Nanobody substitutions against a response regulator receiver protein

The site on this response regulator receiver protein from Syntrophobacter fumaroxidans posed a problem of mixed chemistry. Its helices and loops set leucine, isoleucine and methionine beside charged side chains, which are costly to remove from water unless a binder supplies polar partners. Every structure and binding effect described here was computed, not measured.

Target sequence: MRSFGGLRAGFQGVVMALVLVLDDERDACQLMARIISSFGHEVKAFTDSEEALKWVTRVEPDLALLDVGLRGSYGIDVVDRFLRIRPKLKAILITGYPSMATAGEAFHSGTLDLLVKPVELDELEARVRLALGLIK

Starting nanobody (VHH): QVQLQESGGGLVQAGGSLRLSCAASGYTSSNLYMGWYRQAPGKEREFVAAIIGNRPIDYADSVKGRFTISRDNAKNTVYLQMNSLKPEDTAVYYCAAVPFGYSGRWYWGQGTQVTVSS

The two are predicted to dock like this:
């Protein structure tokens, strides 16, 4: 199978994106990485937000999937820091605490999507494709 | 409260087959993220296979082509069909579940021993 690098369209119009996955639980992080890879994308996975933040200063992913909001406001603070480094970065925050996301809604300018746990596989796939501009 | 019960482990000769089962109770089964992991003596637990709904989503490279994960939603049971077994497959096999999407909590079974003799 031949691959084309970077952000260009792949064979038959298939686009392989670079997706950052951040989840502070190792097993959950690896599972999410496997799920996103099964959609056909390249994944860079982190369990530590500081390592992920350092990485995005050097590499711009097409999408960030962030599941660090187990303690509420921490996840929103992390999103703000990613957007400060990469203001056009598309992000999906996966959370069991939607009330905290409501508090941060003012920065929802079309670059942040919110998925409230529990999340079905088909919904996740659709939201990822939407965030990447692969569907309308 | 999710409870997981593995079964089907045992002793088998190299080249043989074995089918593991993991029955889940205490939760609606159709939305479980379930997987198999294994741990050999002195080694870290490693990923084997995962399934969401009826869709297998990944296999470890060491088992691709030999192992098949599947799910019977009517019985709320996940299976691992293990063919062409090798001594290196010897381990305690654990079933894992993350119920109803990403609730943040992983549930683990007690494990079932698989021993492959040469």
């Amino acid at each position: 199978m031949r691959s084309f690098g970077g952000l260009r369209a792949g064979f038959q119009g298939v686009v392989m994106a670079l997706v950052l996955v951040l989840d502070d639980e190792r097993d959950a992080c690896q599972l999410m990485a496997r799920i996103i890879s099964s959609f056909g994308h390249e994944v860079k996975a982190f369990t530590d937000s500081e390592e992920a933040l350092k990485w995005v200063t050097r590499v711009e992913p097409d999408l960030a999937l962030l599941d660090v909001g187990l303690r509420g406001s921490y996840g929103i603070d992390v999103v703000d820091r990613f957007l400060r480094i990469r203001p056009k970065l598309k992000a999906i925050l996966i959370t069991g605490y939607p009330s905290m996301a409501t508090a941060g809604e003012a920065f929802h300018s079309g670059t942040l999507d919110l998925l409230v746990k529990p999340v079905e596989l088909d919904e996740l796939e659709a939201r990822v494709r939407l965030a990447l501009g692969l569907i309308k | 409260q999710v409870q997981l019960q593995e079964s089907g482990g045992g002793l088998v000769q190299a080249g043989g087959s074995l089918r593991l089962s993991c029955a889940a109770s205490g939760y609606t089964s159709s939305n479980l993220y379930m997987g198999w992991y294994r741990q050999a003596p002195g080694k870290e637990r490693e990923f084997v296979a995962a399934i969401i709904g009826n869709r297998p989503i990944d296999y470890a490279d060491s088992v691709k082509g030999r192992f098949t994960i599947s799910r019977d939603n009517a019985k709320n049971t996940v299976y691992l069909q293990m063919n062409s077994l090798k001594p290196e497959d010897t381990a305690v096999y654990y079933c894992a579940a993350v119920p109803f999407g990403y609730s943040g909590r992983w549930y683990w079974g007690q494990g079932t021993q698989v021993t492959v003799s040469s």

Residues are numbered sequentially along each chain, not by an antibody scheme. Each design was made from and compared with the baseline, the best binder up to that point.

The I57L/Y102R variant was predicted to engage the target less strongly than the starting nanobody. In CDR3, Tyr102 had rested against target Met32 and made a backbone hydrogen bond to target Lys117, while CDR2's Ile57 made only glancing contact. The variant could not be placed reliably, but a charge beside the nonpolar methionine may have been unfavorable.

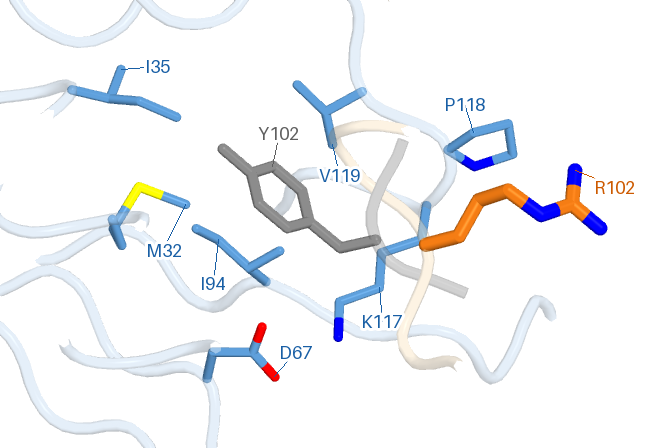
Y102R, with the old side chain gray, the new one orange, and target residues including Met32 and Lys117 blue. Each close-up shows one of several predicted models, with close polar atoms joined by dashes; the description keeps to bonds found in a majority of the models.

With I52P, G101Y and Y102F, the modelled binder seemed to bind less strongly than the baseline. Ile52 in CDR2 had covered target Ile35 and Leu121, and binder Gly101 had grazed target Pro118 and Val119. No dependable structure emerged, leaving lost packing, crowding and the missing tyrosine hydroxyl all as possible causes.

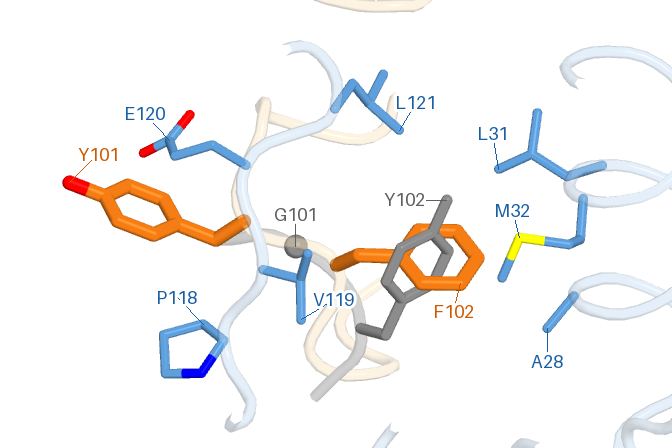
Y102F and G101Y near target Met32, Pro118 and Val119.

T28I was computed to be binding-neutral and was not kept. Neither threonine nor isoleucine made lasting contact with the target from this CDR1 position.

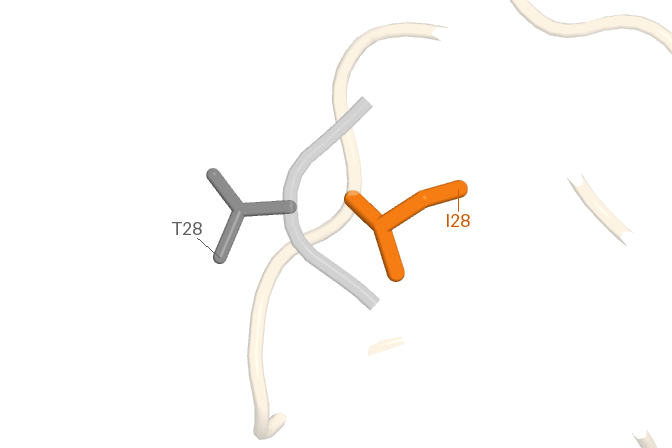
T28I, with the old binder laid onto the new pose and no target residue close enough to draw.

D58Q left the predicted hold on the target looser. Asp58 in CDR2 had formed a salt bridge with target Arg34. Neutral glutamine cannot supply that charge pairing, which probably explained the loss, although the variant's placement was uncertain.

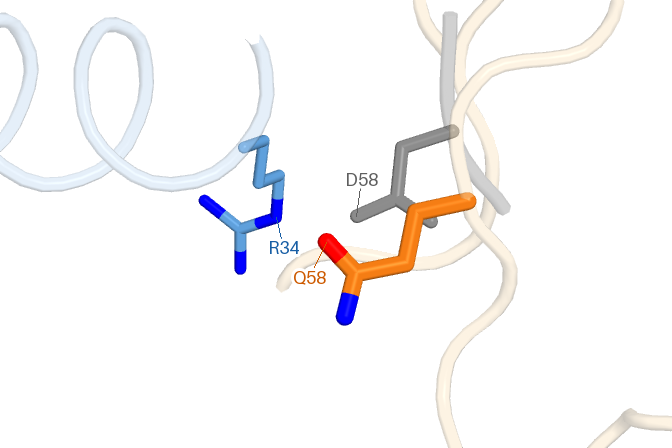
D58Q beside target Arg34.

Variant Y59P/F100G/Y102L showed a large gain in predicted affinity and became the baseline. Leu102 gave up the tyrosine's contacts and settled against target Leu31 and Ile35, a natural match of aliphatic side chains. Gly100 only brushed target Pro118, where phenylalanine had packed, and Pro59 in CDR2 made a backbone hydrogen bond to target Arg34 from a previously unengaged position. Framework Tyr37 and Glu44 also reached target Asp27 and Arg26, respectively. This suggested that the whole binder had shifted, though no single substitution could be credited.

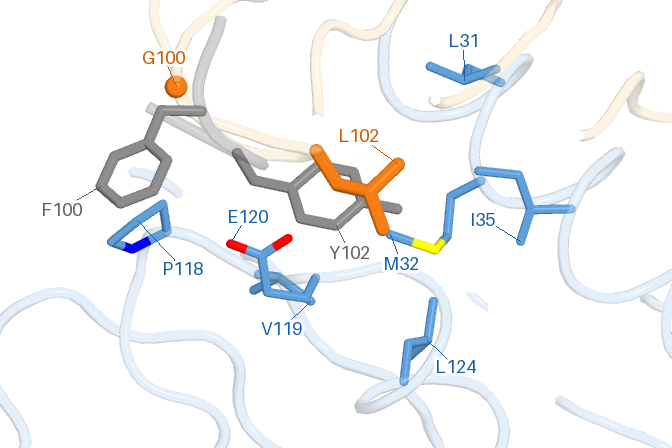
Y102L and F100G with target Leu31, Ile35 and Pro118.

I57E appeared to impair modelled binding severely. In the new baseline, binder Ile57 lay against target Arg34 and Ile35. The variant had no trustworthy pose, but putting a carboxylate in place of that nonpolar packing plausibly cost more than the nearby arginine could repay.

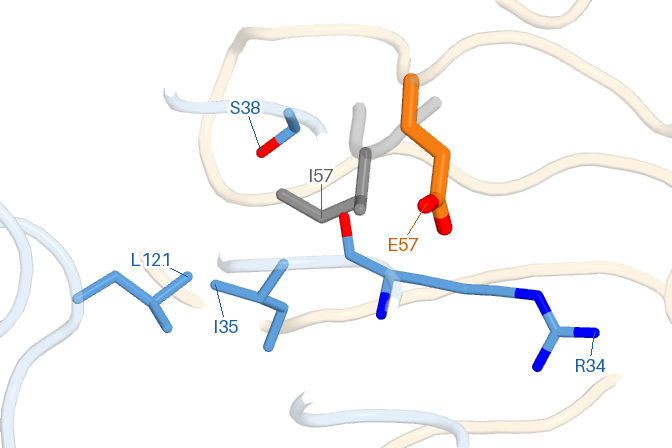
I57E near target Arg34, Ile35 and Ser38.

The N31G/D58K/L102E variant was predicted to engage the target far less strongly than the baseline. Binder Asn31 had hydrogen-bonded to target Glu120, Asp58 had leaned on target Ser38, and Leu102 had met target Leu31 and Ile35. Burying glutamate or bringing lysine near target Arg34 could each have hurt, but the new contacts could not be established.

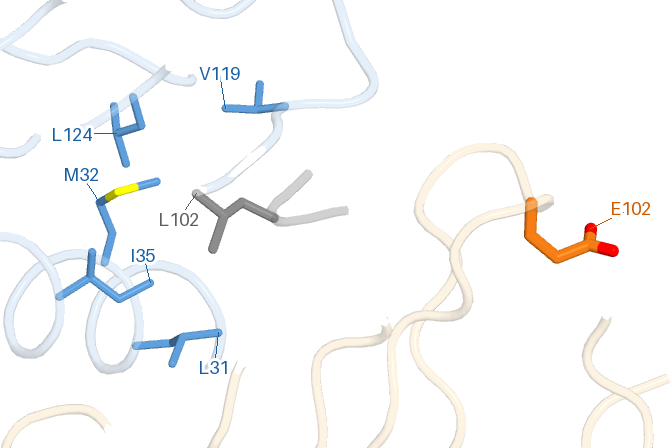
L102E, with the variant laid onto the earlier pose, near target Leu31, Met32 and Ile35.

The Y33V variant seemed, by prediction, to bind more strongly and became the baseline. Tyrosine at this CDR1 position had pressed on target Leu31, whereas valine scarcely reached it. Reduced contact did not itself explain the gain, though the smaller residue may have eased the fit of its neighbors.

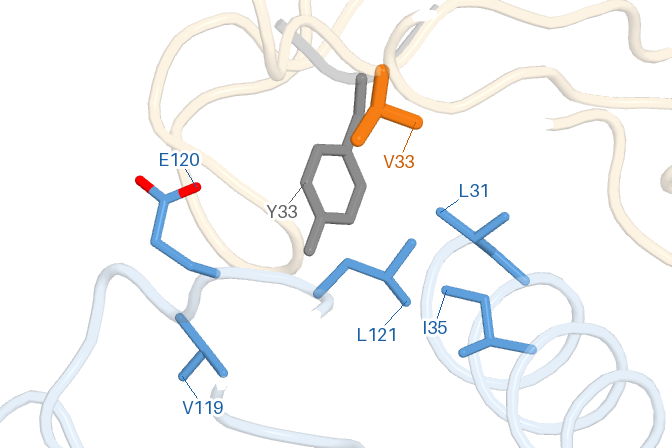
Y33V near target Leu31 and Ile35.

Together, D58T, S103Q and W106N greatly hindered computed binding. In CDR3, Trp106 had spanned target Asp27, Ala28 and Leu31, and Ser103 had touched target Lys117. Binder Asp58 had still rested on target Ser38. Losing the broad aromatic surface was a plausible cause, but the substitutions were not separated and no reliable complex was obtained.

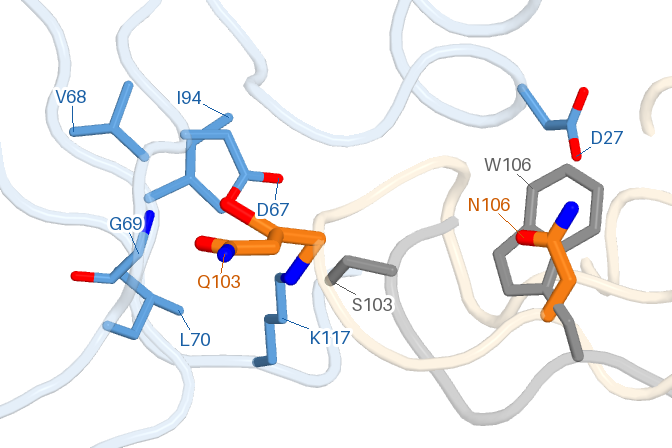
S103Q and W106N with target Asp27, Asp67 and Lys117.

A50F with R55Y loosened the predicted hold. Within CDR2, Phe50 made fuller contact with target Leu31 than alanine had, but Tyr55 lost the arginine's salt bridge to target Glu125 and found no steady partner. The lost charge pair may have outweighed the added packing.

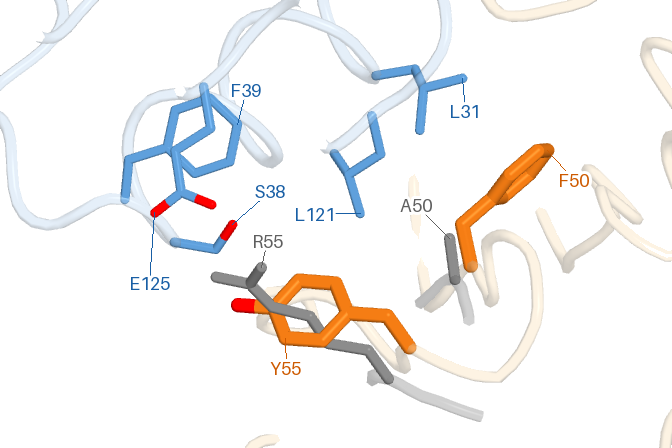
R55Y and A50F with target Leu31, Phe39 and Glu125.

Variant G100A/W106F gained predicted affinity and was carried forward. Phe106 covered target Asp27, Ala28 and Leu31 as tryptophan had, so a smaller ring apparently sufficed. Ala100 only skimmed target Pro118, and binder Asp58 gained a backbone hydrogen bond to target Ser38. Either substitution could have been responsible.

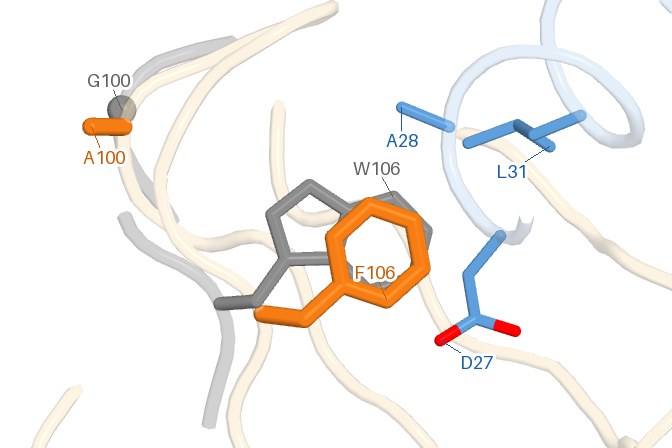
W106F and G100A with target Asp27, Ala28 and Leu31.

I52N, S103N and F106Y appeared to impair modelled binding greatly. Asn52 kept contact with target Leu121 but lost Ile35, and Tyr106 gained a hydrogen bond to the backbone of target Asp27 but lost Leu31. Asn103 stayed against target Lys117, while binder Leu102 no longer packed against target Val119. The new polar bond was presumably poor compensation for the nonpolar contact given up.

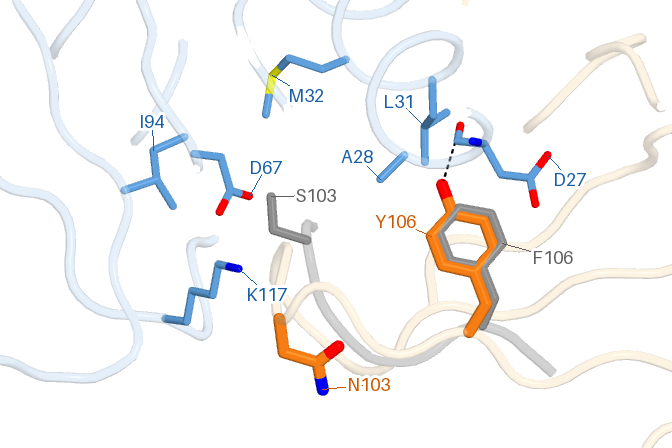
F106Y and S103N with target Asp27, Leu31 and Lys117.

The V33W/A50M/L102F variant was expected to engage the target about as strongly as the baseline, which stayed in place. Trp33 met target Ile35 where valine had met Leu31, and Met50 drew closer to target Leu31. Leu102 had by now nestled among target Ile35, Val119, Leu121 and Leu124, with a backbone-to-backbone hydrogen bond to Val119, whereas Phe102 lay on target Leu31 and Met32. Binder Asn31 also lost its bond to target Glu120. One hydrophobic arrangement seemed to have replaced another of similar value.

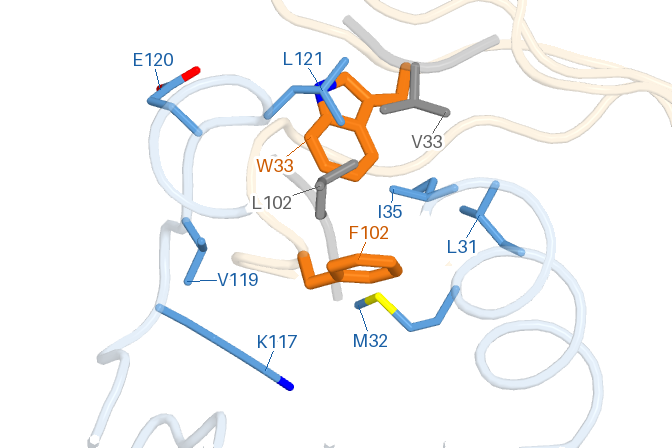
L102F and V33W among target Leu31, Met32, Ile35 and Val119.

With D58E, P59Y and L102R, the modelled binder seemed to bind far less strongly. Asp58 had hydrogen-bonded to target Ser37 and Ser38, and Pro59 had made its backbone bond to target Arg34. The variant's position was unresolved, but arginine looked ill suited to the nonpolar surroundings of Leu102, in keeping with the earlier designs that put a charge there.

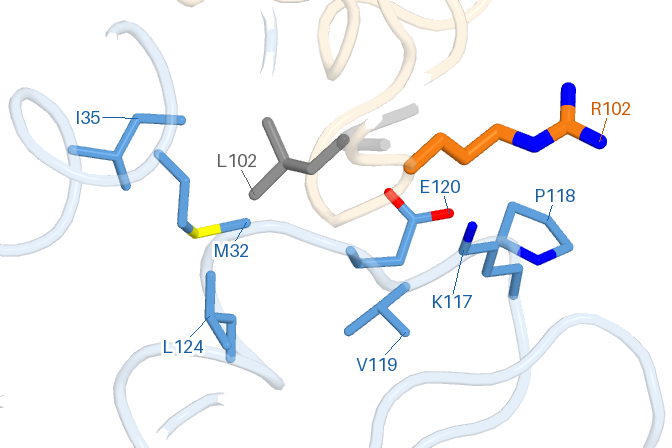
L102R near target Ile35, Val119 and Leu124.

A50N with R55N greatly hindered predicted binding. Asn50 hydrogen-bonded to target Arg34, where alanine had only grazed target Leu31, but Asn55 lost the arginine's packing against target Phe39 and its salt bridge to Glu125. Framework Tyr37 switched from target Asp27 to Arg34, and framework Glu44 left target Arg26, suggesting a disturbance that spread well beyond CDR2.

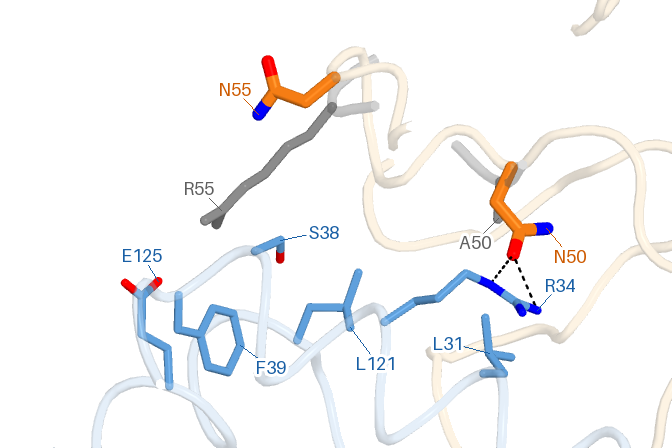
R55N and A50N with target Arg34, Phe39 and Glu125.

L32N left the computed hold about as it was and was not kept. Neither side chain at this CDR1 position engaged the target steadily, and a new contact between binder Arg55 and target Leu121 brought no evident benefit.

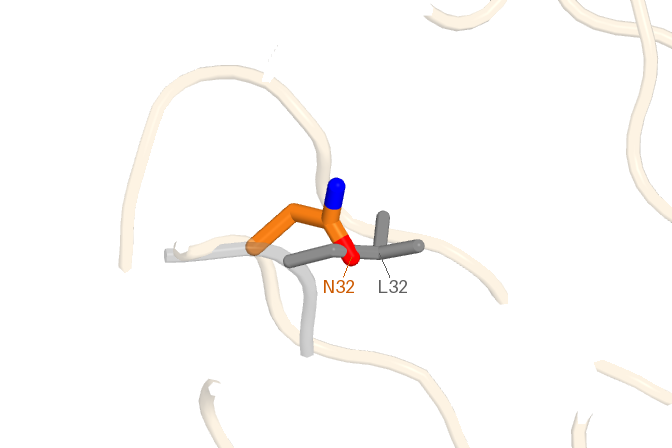
L32N, with no target residue close enough to draw.

Variant T28I/P56I/A100G showed a gain in predicted affinity and became the baseline. Binder positions 28 and 56 had no lasting target contact before or after, and position 100 still only brushed target Pro118. Elsewhere, binder Arg55 gained contact with target Leu121, and binder Val33 lost its packing against target Leu31. These contacts did not clearly explain the gain. T28I alone had been neutral earlier, so altered loop flexibility from the other substitutions was one possibility.

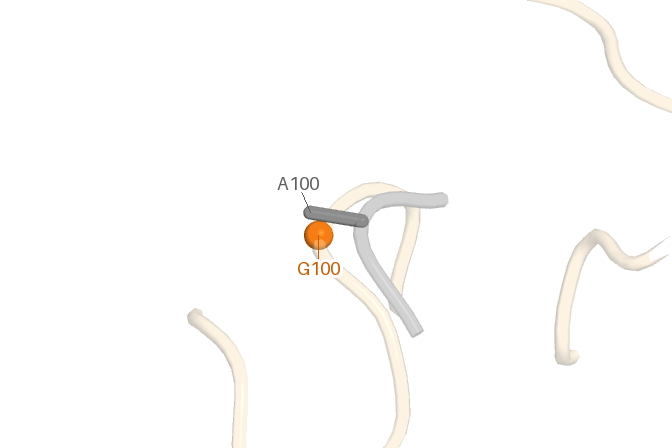
A100G, with no target residue near enough to be shown.

This design was the best overall and was predicted to bind far better than the start. It carried T28I, Y33V, P56I, Y59P, F100G, Y102L and W106F.

Final sequence: QVQLQESGGGLVQAGGSLRLSCAASGYISSNLVMGWYRQAPGKEREFVAAIIGNRIIDPADSVKGRFTISRDNAKNTVYLQMNSLKPEDTAVYYCAAVPGGLSGRFYWGQGTQVTVSS

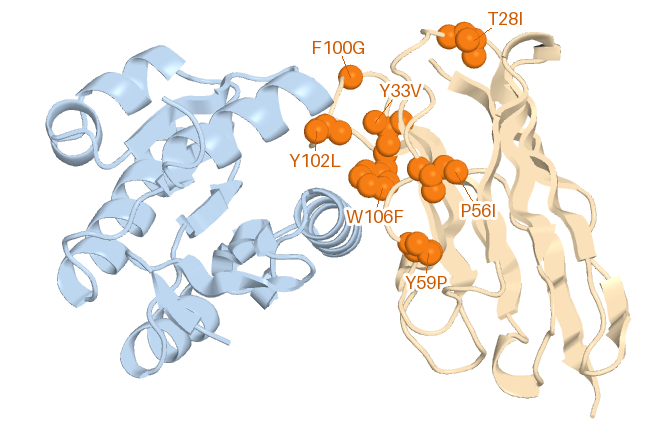
The final complex, with the target pale blue, the binder pale orange, and side chains that differ from the start as orange spheres.

The predictions favored a nonpolar center, with binder Ile52, Ile57 and Leu102 gathered around target Ile35, Leu102 reaching on to target Val119, Leu121 and Leu124, and binder Phe106 lying over target Asp27, Ala28 and Leu31. Valine did better than tyrosine at binder position 33, and small residues sufficed at 100. Around this center they favored matched polar partners: binder Arg55 with target Glu125, binder Asp58 with target Ser37 and Ser38, binder Ser103 with target Asp67, and a backbone bond from binder Pro59 to target Arg34. Framework Glu44, Arg45 and Asp61 added salt bridges to target Arg26, Asp27 and Arg34, respectively.

The clearest things to avoid, each tested alone, were glutamate at binder position 57 and glutamine in place of Asp58. Evidence from combined substitutions also argued against a charge at 102, more polar side chains at 52 and 106, and giving up Arg55.